Side-chain swaps in a nanobody designed against a Chitinophagaceae acylphosphatase

Target acylphosphatase: MPTQEWTISGRVQGVFYRASARQKAETLGLTGWVKNLPDGSVRLRATGPDGALAAMEAWCKVGPPGARVTEMQAQMLPEEQFDGFQIIR

Starting nanobody: EVQLVESGGGLVQAGGSLRLSCVASGITVSNNIMAWYRQPPGNERDWVATIFRDLTFYADSVKGRFTVSRDNAKNTLYLQMNSLEPEDTATYYCWDADRNIWGQGTLVTVSS

Folding the sequences together gives this model.
Amino acid sequence: MPTQEWTISGRVQGVFYRASARQKAETLGLTGWVKNLPDGSVRLRATGPDGALAAMEAWCKVGPPGARVTEMQAQMLPEEQFDGFQIIR
Amino acid sequence: EVQLVESGGGLVQAGGSLRLSCVASGITVSNNIMAWYRQPPGNERDWVATIFRDLTFYADSVKGRFTVSRDNAKNTLYLQMNSLEPEDTATYYCWDADRNIWGQGTLVTVSS
């Protein structure tokens, strides 16, 4: 199954973005992780079917109600396996 | 009582066009992540397209040929399929990603 990574910029930290992303990813059956980066962005890496990844990408562009996403970068990565979907440091 | 019902499938010659509809009842889908999938005979369901608000996403195999859209007043999702190829033959399903609800599907057969 493919692995994809997103880096999401804007007002995305301190707005429950990571917790909301984990909940969405779990609903979609994705495995991976999400974390805050020092520059204020959020990074998310997920493995799953391409349709679930597309739904996750659509969600990431909007985020939870308190978020304001201004930019998102996406890249396909070599397949990586994960144990569930985790919020990491 | 919560249902997604697809329609518009049928037999079409290669190079032709069809428009599929997915009517939602018992729920409002205007701000949900919605998608089209297809299941070719004897194969797994494949993702086709996703729509969320004004954002659209397409599988590479259909990009430029298929267009997903939504009419919120009619609570209806559409898939416009142009330049159809025999490889597009499948049962097409709509999916509400937020509620994990599937329609029952509509068959599209593309003859060469």

The site is mostly helical, comprising target Lys24, Leu28 and much of the stretch from Asp50 to Val62, with Met72 on a nearby strand. The nanobody meets it with Ile33 in CDR1, framework Trp47, Phe52, Leu55 and Phe57 in CDR2, and Asp98 in CDR3. Numbering is sequential along each chain and follows no antibody scheme.

All structures and effects of swaps are computed predictions, not measurements. Each variant is built on and compared with the reference, the best design so far, initially the starting nanobody. Swaps are always in the binder.

(1) Arginine 53 to isoleucine is paired with alanine 97 to serine. Arg53 grazes target Val62, and Ala97 grazes target Thr27 and Leu28. Predicted binding worsens, and the reference stays. No reliable pose emerges, and such faint original contacts do not explain the loss.

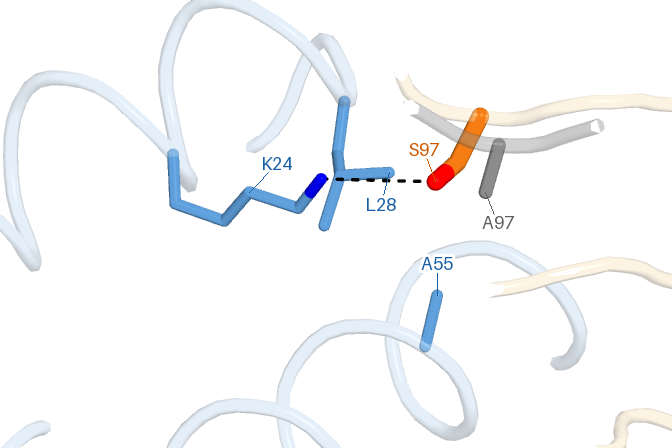
Alanine 97 to serine near target Lys24, Leu28 and Ala55, with the old side chain gray, the new one orange and target residues blue. The close-ups each come from a single predicted structure, whose polar contacts are dashed; the text counts only contacts that most of the models share.

(2) Threonine 50 to tyrosine accompanies tryptophan 95 to isoleucine. The old residues lightly touch target Ala54 and Leu28, respectively. The modelled interface is plausibly far less stable, with no dependable pose. Tyrosine may crowd the helix, or removing tryptophan may undermine the binder's own packing.

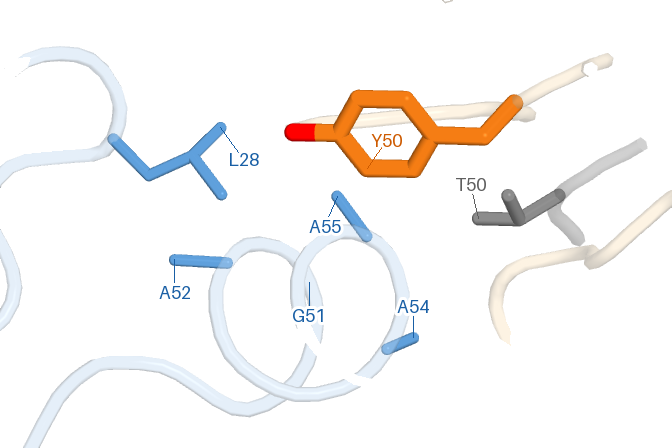
Threonine 50 to tyrosine beside target Leu28, Gly51, Ala54 and Ala55.

(3) The swap is phenylalanine 57 to isoleucine, replacing a ring that rests against target Glu57, Ala58 and Lys61. It produces tighter predicted binding and becomes the reference. Ile57 keeps target Glu57 and Ala58, leaves Lys61 and reaches Ala54. A compact aliphatic group probably fits this alanine-rich helix face better than a ring.

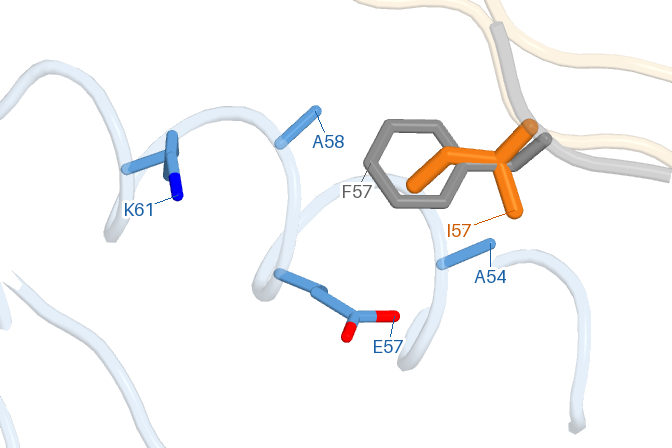
Phenylalanine 57 to isoleucine with target Ala54, Glu57, Ala58 and Lys61.

(4) Alanine 97 to proline joins aspartate 98 to proline. Ala97 skims target Thr27, Leu28 and Ala55, while Asp98 forms a salt bridge with target Lys24. The computed result is a large loss relative to the reference. The pose becomes uncertain, perhaps because the charge pair disappears, consecutive prolines distort CDR3, or both.

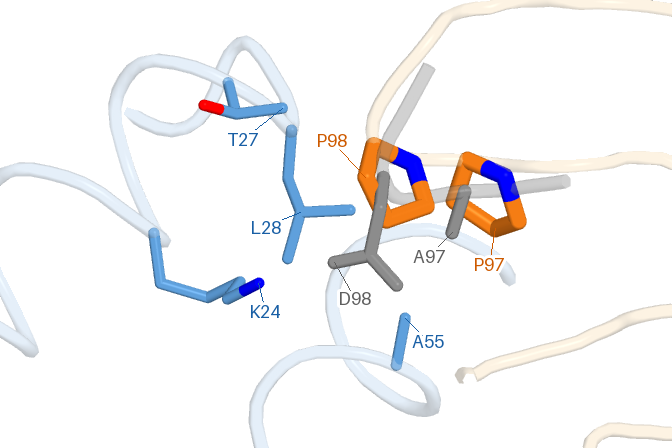
Alanine 97 to proline and aspartate 98 to proline, overlaid on the reference pose near target Lys24, Thr27, Leu28 and Ala55.

(5) Isoleucine 33 to valine is combined with alanine 97 to histidine. Ile33 lies against target Ala55 and Trp59, and Ala97 brushes target Thr27, Leu28 and Ala55. The model estimates that the pair sharply diminishes binding, and it settles on no pose. Valine may shed useful nonpolar contact, or histidine may lack room.

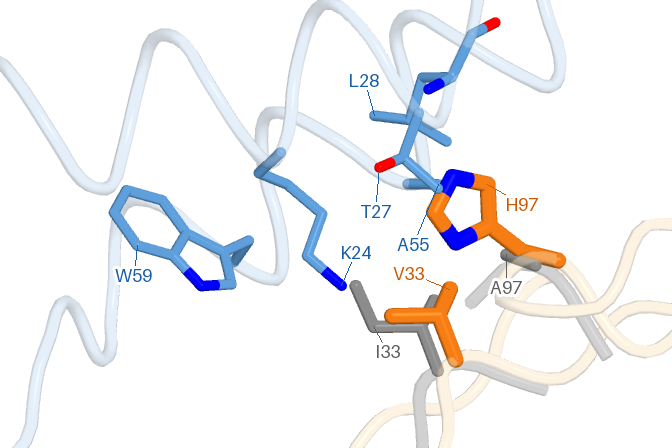
Isoleucine 33 to valine and alanine 97 to histidine among target Lys24, Thr27, Leu28, Ala55 and Trp59.

(6) This variant carries threonine 50 to serine and alanine 97 to valine. Both old residues make only glancing contact, Thr50 with target Ala54, Ala55 and Ala58, and Ala97 as before. The predicted complex is likely far looser than with the reference. No trustworthy pose remains, and the contacts do not show why such modest swaps cost so much.

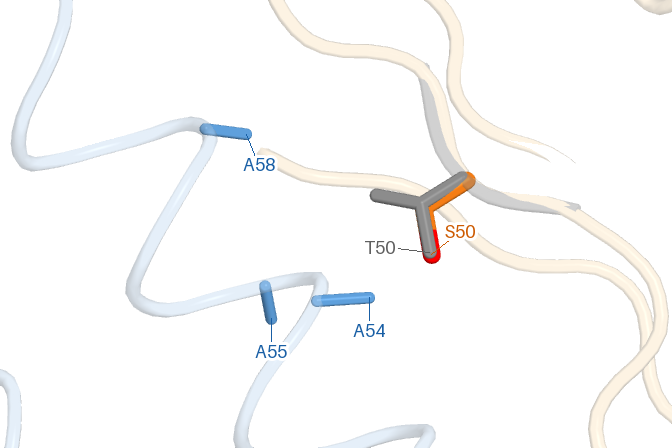
Threonine 50 to serine, overlaid on the reference pose beside target Ala54, Ala55 and Ala58.

(7) Phenylalanine 52 to tyrosine comes with isoleucine 57 to lysine. Phe52 sits on target Ala58, Trp59 and Val62, and Ile57 on target Ala54, Glu57 and Ala58. Predicted binding worsens greatly, leaving the pose unresolved. Both swaps bring polar groups to largely nonpolar contacts, so either could incur a cost for shedding water.

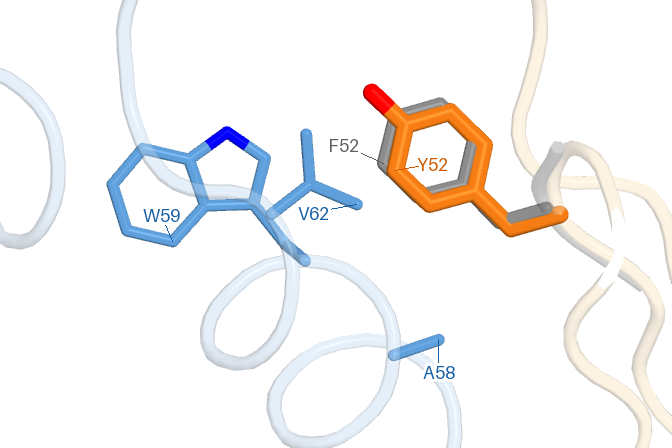
Phenylalanine 52 to tyrosine facing target Ala58, Trp59 and Val62.

(8) Phenylalanine 52 to valine shrinks the side chain covering target Ala58, Trp59 and Val62. The modelled interface is plausibly much less stable. No convincing pose is found, suggesting that, with these neighbours, valine cannot replace the ring's hydrophobic contact.

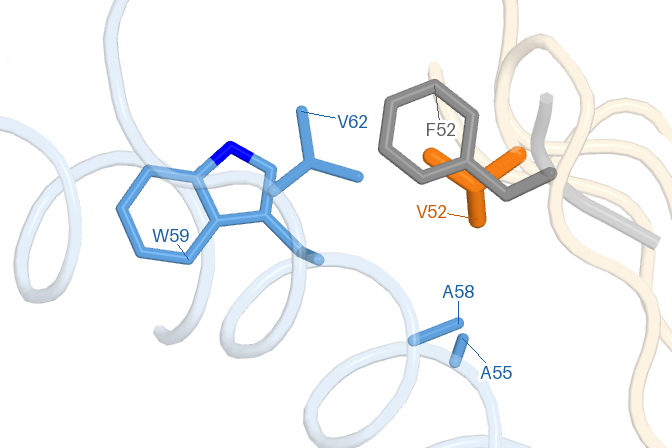
Phenylalanine 52 to valine near target Ala55, Ala58, Trp59 and Val62.

(9) Phenylalanine 52 to valine is now paired with leucine 55 to tyrosine. Phe52 covers the same patch, and Leu55 leans on target Ala58 and Lys61. The pair produces far tighter predicted binding and becomes the reference. Tyr55 hydrogen-bonds to target Glu57 and lies against Glu57, Lys61 and Met72. Val52 retains target Ala58 and Val62, while Ile33 gains target Ala58 and Thr50 settles onto target Ala54.

Only Tyr55 separates this from variant 8, so it accounts for the recovery, probably by combining a polar anchor with broad ring contact. Whether Val52 itself helps is untested.

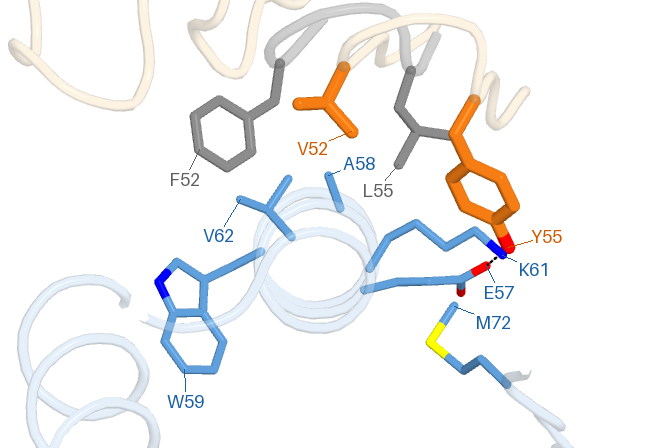
Leucine 55 to tyrosine and phenylalanine 52 to valine with target Glu57, Ala58, Trp59, Lys61, Val62 and Met72.

(10) Isoleucine 33 to methionine accompanies isoleucine 57 to tyrosine. Ile33 contacts target Ala58 and Trp59, and Ile57 contacts target Ala54 and Glu57. The computed result is a heavy loss relative to the reference, without a firm pose. Restoring a ring at binder position 57 may reverse the benefit seen in variant 3, though flexible Met33 could also be responsible.

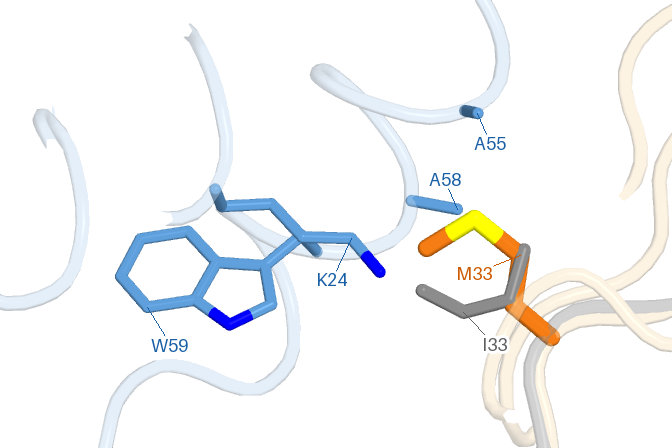
Isoleucine 33 to methionine, overlaid on the reference pose near target Lys24, Ala55, Ala58 and Trp59.

(11) Aspartate 98 to asparagine alters the salt-bridge partner of target Lys24. The model estimates that this greatly diminishes binding. Asn98 only grazes target Lys24 and Thr27. Ile33 trades target Ala58 for Lys24, and Tyr55 trades target Met72 for Ala58. Because asparagine is similar in size but neutral, the lost charge is the likely cause.

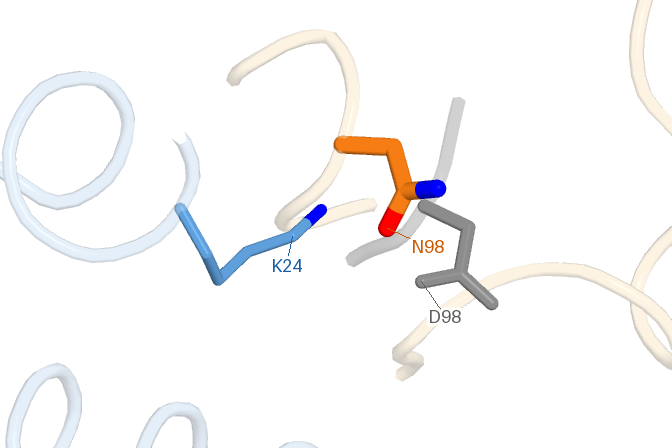
Aspartate 98 to asparagine beside target Lys24.

(12) Tyrosine 55 to phenylalanine changes the residue that hydrogen-bonds to target Glu57 and also contacts Lys61 and Met72. The predicted complex is likely much looser than with the reference, and its pose is unreliable. Only the hydroxyl is removed, which points to the hydrogen bond as central to tyrosine's contribution.

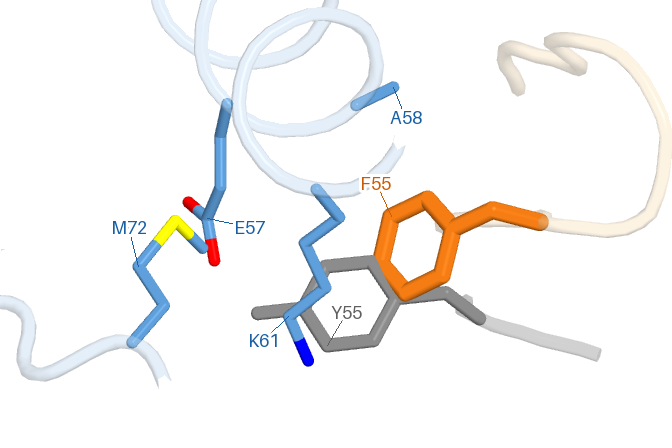
Tyrosine 55 to phenylalanine with target Glu57, Ala58, Lys61 and Met72.

(13) Aspartate 98 to leucine places a nonpolar group at the position paired with target Lys24. Predicted binding worsens markedly, and no clear pose forms. Like asparagine, leucine cannot balance the lysine's charge, which probably explains both losses.

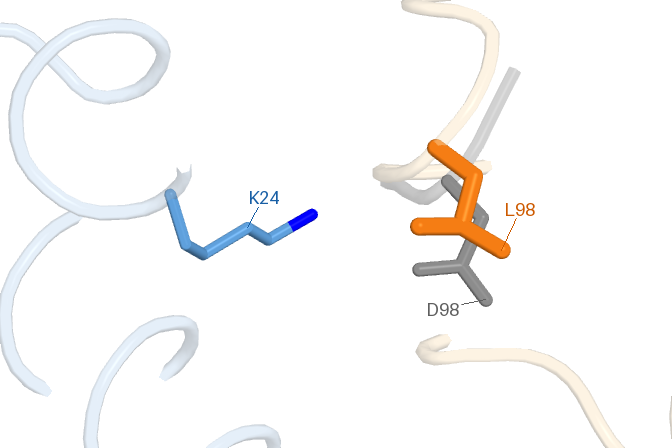
Aspartate 98 to leucine, overlaid on the reference pose by target Lys24.

(14) Valine 52 to methionine lengthens the side chain resting on target Ala58 and Val62. The modelled interface is plausibly far less stable, with its pose in doubt. Size alone is an incomplete explanation, since phenylalanine is accommodated here alongside Leu55. Methionine's flexibility, or its fit once Tyr55 is present, may be at fault.

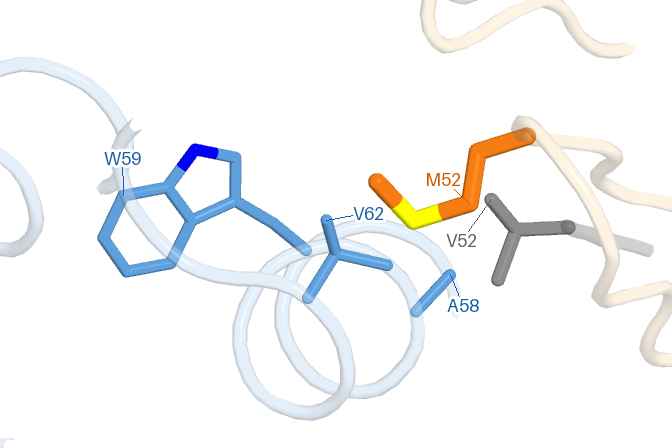
Valine 52 to methionine facing target Ala58, Trp59 and Val62.

(15) Valine 29 to isoleucine joins asparagine 32 to leucine in CDR1, where neither old residue steadily touches the target. The pair produces tighter predicted binding and becomes the reference. The new residues also lack steady contact, so the interface does not explain the gain. One or both may stabilise the loop carrying Ile33.

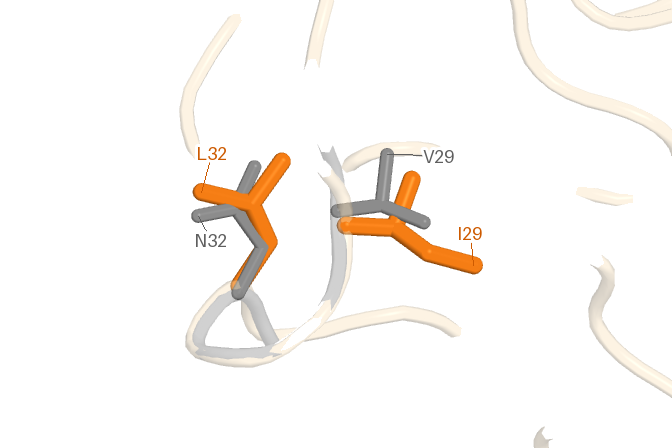
Valine 29 to isoleucine and asparagine 32 to leucine, with no target residue close enough to draw.

(16) Threonine 50 to valine replaces a hydroxyl with a methyl in the residue against target Ala54. The computed result is a loss relative to the reference. Val50 adds target Ala55, Val52 reaches target Trp59 and Tyr55 meets target Ala58. However, Ile33 leaves target Ala58, and Tyr55 loses both its hydrogen bond and its packing with target Glu57. The added nonpolar contact apparently shifts the binder off a more valuable anchor.

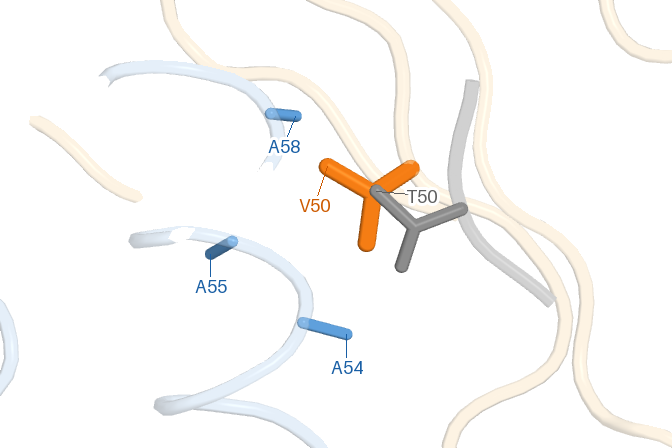
Threonine 50 to valine beside target Ala54, Ala55 and Ala58.

(17) Threonine 50 to phenylalanine is combined with aspartate 98 to threonine. The old residues meet target Ala54 and form the salt bridge to target Lys24, respectively. The model estimates that the pair severely diminishes binding, and it offers no secure pose. Losing the charge could suffice, given variants 11 and 13, although the ring may also crowd the helix.

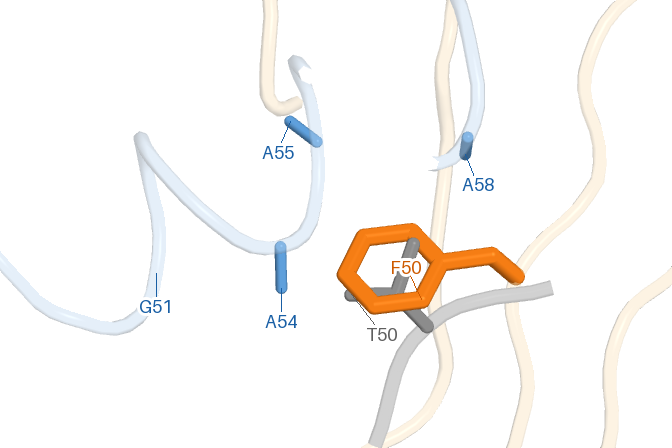
Threonine 50 to phenylalanine near target Gly51, Ala54, Ala55 and Ala58.

(18) Isoleucine 57 to leucine moves the branch point of the side chain against target Ala54 and Glu57. The predicted complex is likely about as tight as with the reference, which is retained. Leu57 keeps the same partners, and Ala97 gains a backbone hydrogen bond to target Lys24 without evident benefit. Either aliphatic shape seems to fit.

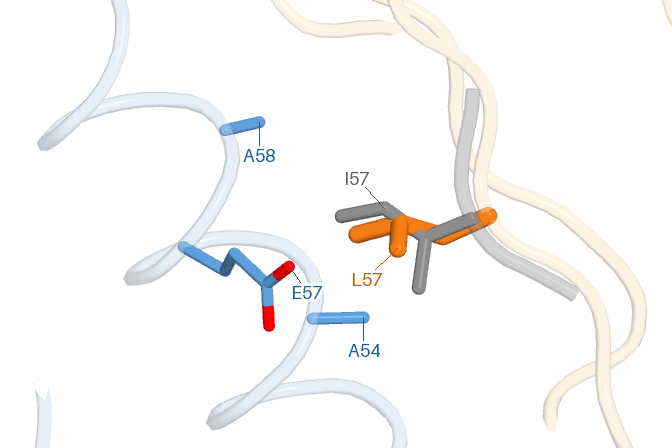
Isoleucine 57 to leucine with target Ala54, Glu57 and Ala58.

(19) Isoleucine 33 to tyrosine enlarges the side chain nestled against target Ala55, Ala58 and Trp59. Predicted binding worsens substantially, and no credible pose results. A rigid ring with a polar tip probably fits this nonpolar patch poorly.

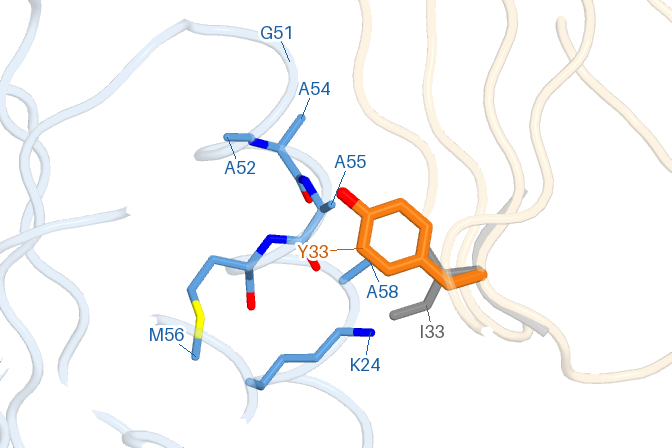
Isoleucine 33 to tyrosine, overlaid on the reference pose near target Lys24, Ala54, Ala55, Met56 and Ala58.

The best design is variant 15: EVQLVESGGGLVQAGGSLRLSCVASGITISNLIMAWYRQPPGNERDWVATIVRDYTIYADSVKGRFTVSRDNAKNTLYLQMNSLEPEDTATYYCWDADRNIWGQGTLVTVSS

It carries Ile29, Leu32, Val52, Tyr55 and Ile57. Its modelled interface is confident, and its predicted binding is far better than that of the starting nanobody.

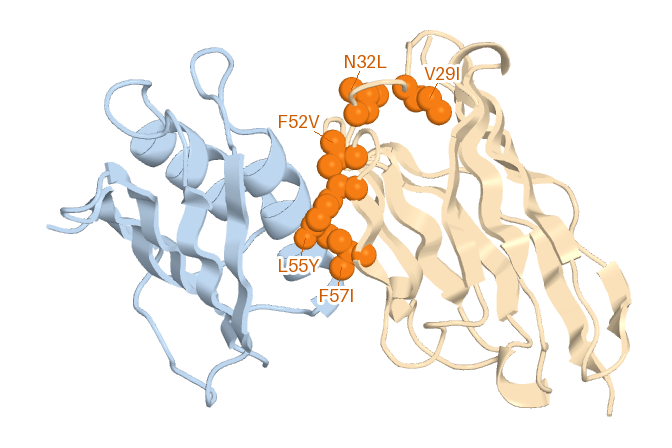
The final complex, with the target pale blue, the binder pale orange and side chains that differ from the start as orange spheres.

The predictions favor nonpolar packing along the target helix, held by two polar anchors. One is an acidic side chain, Asp98, opposite target Lys24. The other is Tyr55, whose hydroxyl appears to engage target Glu57 while its ring lies against Lys61 and Met72.

Between them, the favored side chains are compact: Ile33 on target Ala55, Ala58 and Trp59, Thr50 on target Ala54, and isoleucine or leucine at binder position 57 on target Ala54 and Glu57. Val52 serves against target Ala58 and Val62, but is supported only together with Tyr55. Trp47 on target Asp50, Gly51 and Ala54, and Arg53 on target Val62, complete the interface, though neither is tested alone. Outside it, the Ile29 and Leu32 pair is favored.

The predictions argue against neutralising Asp98, removing the Tyr55 hydroxyl, placing rings at binder positions 33 or 57, lengthening Val52 to methionine, or adding nonpolar contact at the expense of an anchor. Keeping Ala97 is prudent, although its replacements all occur alongside other swaps.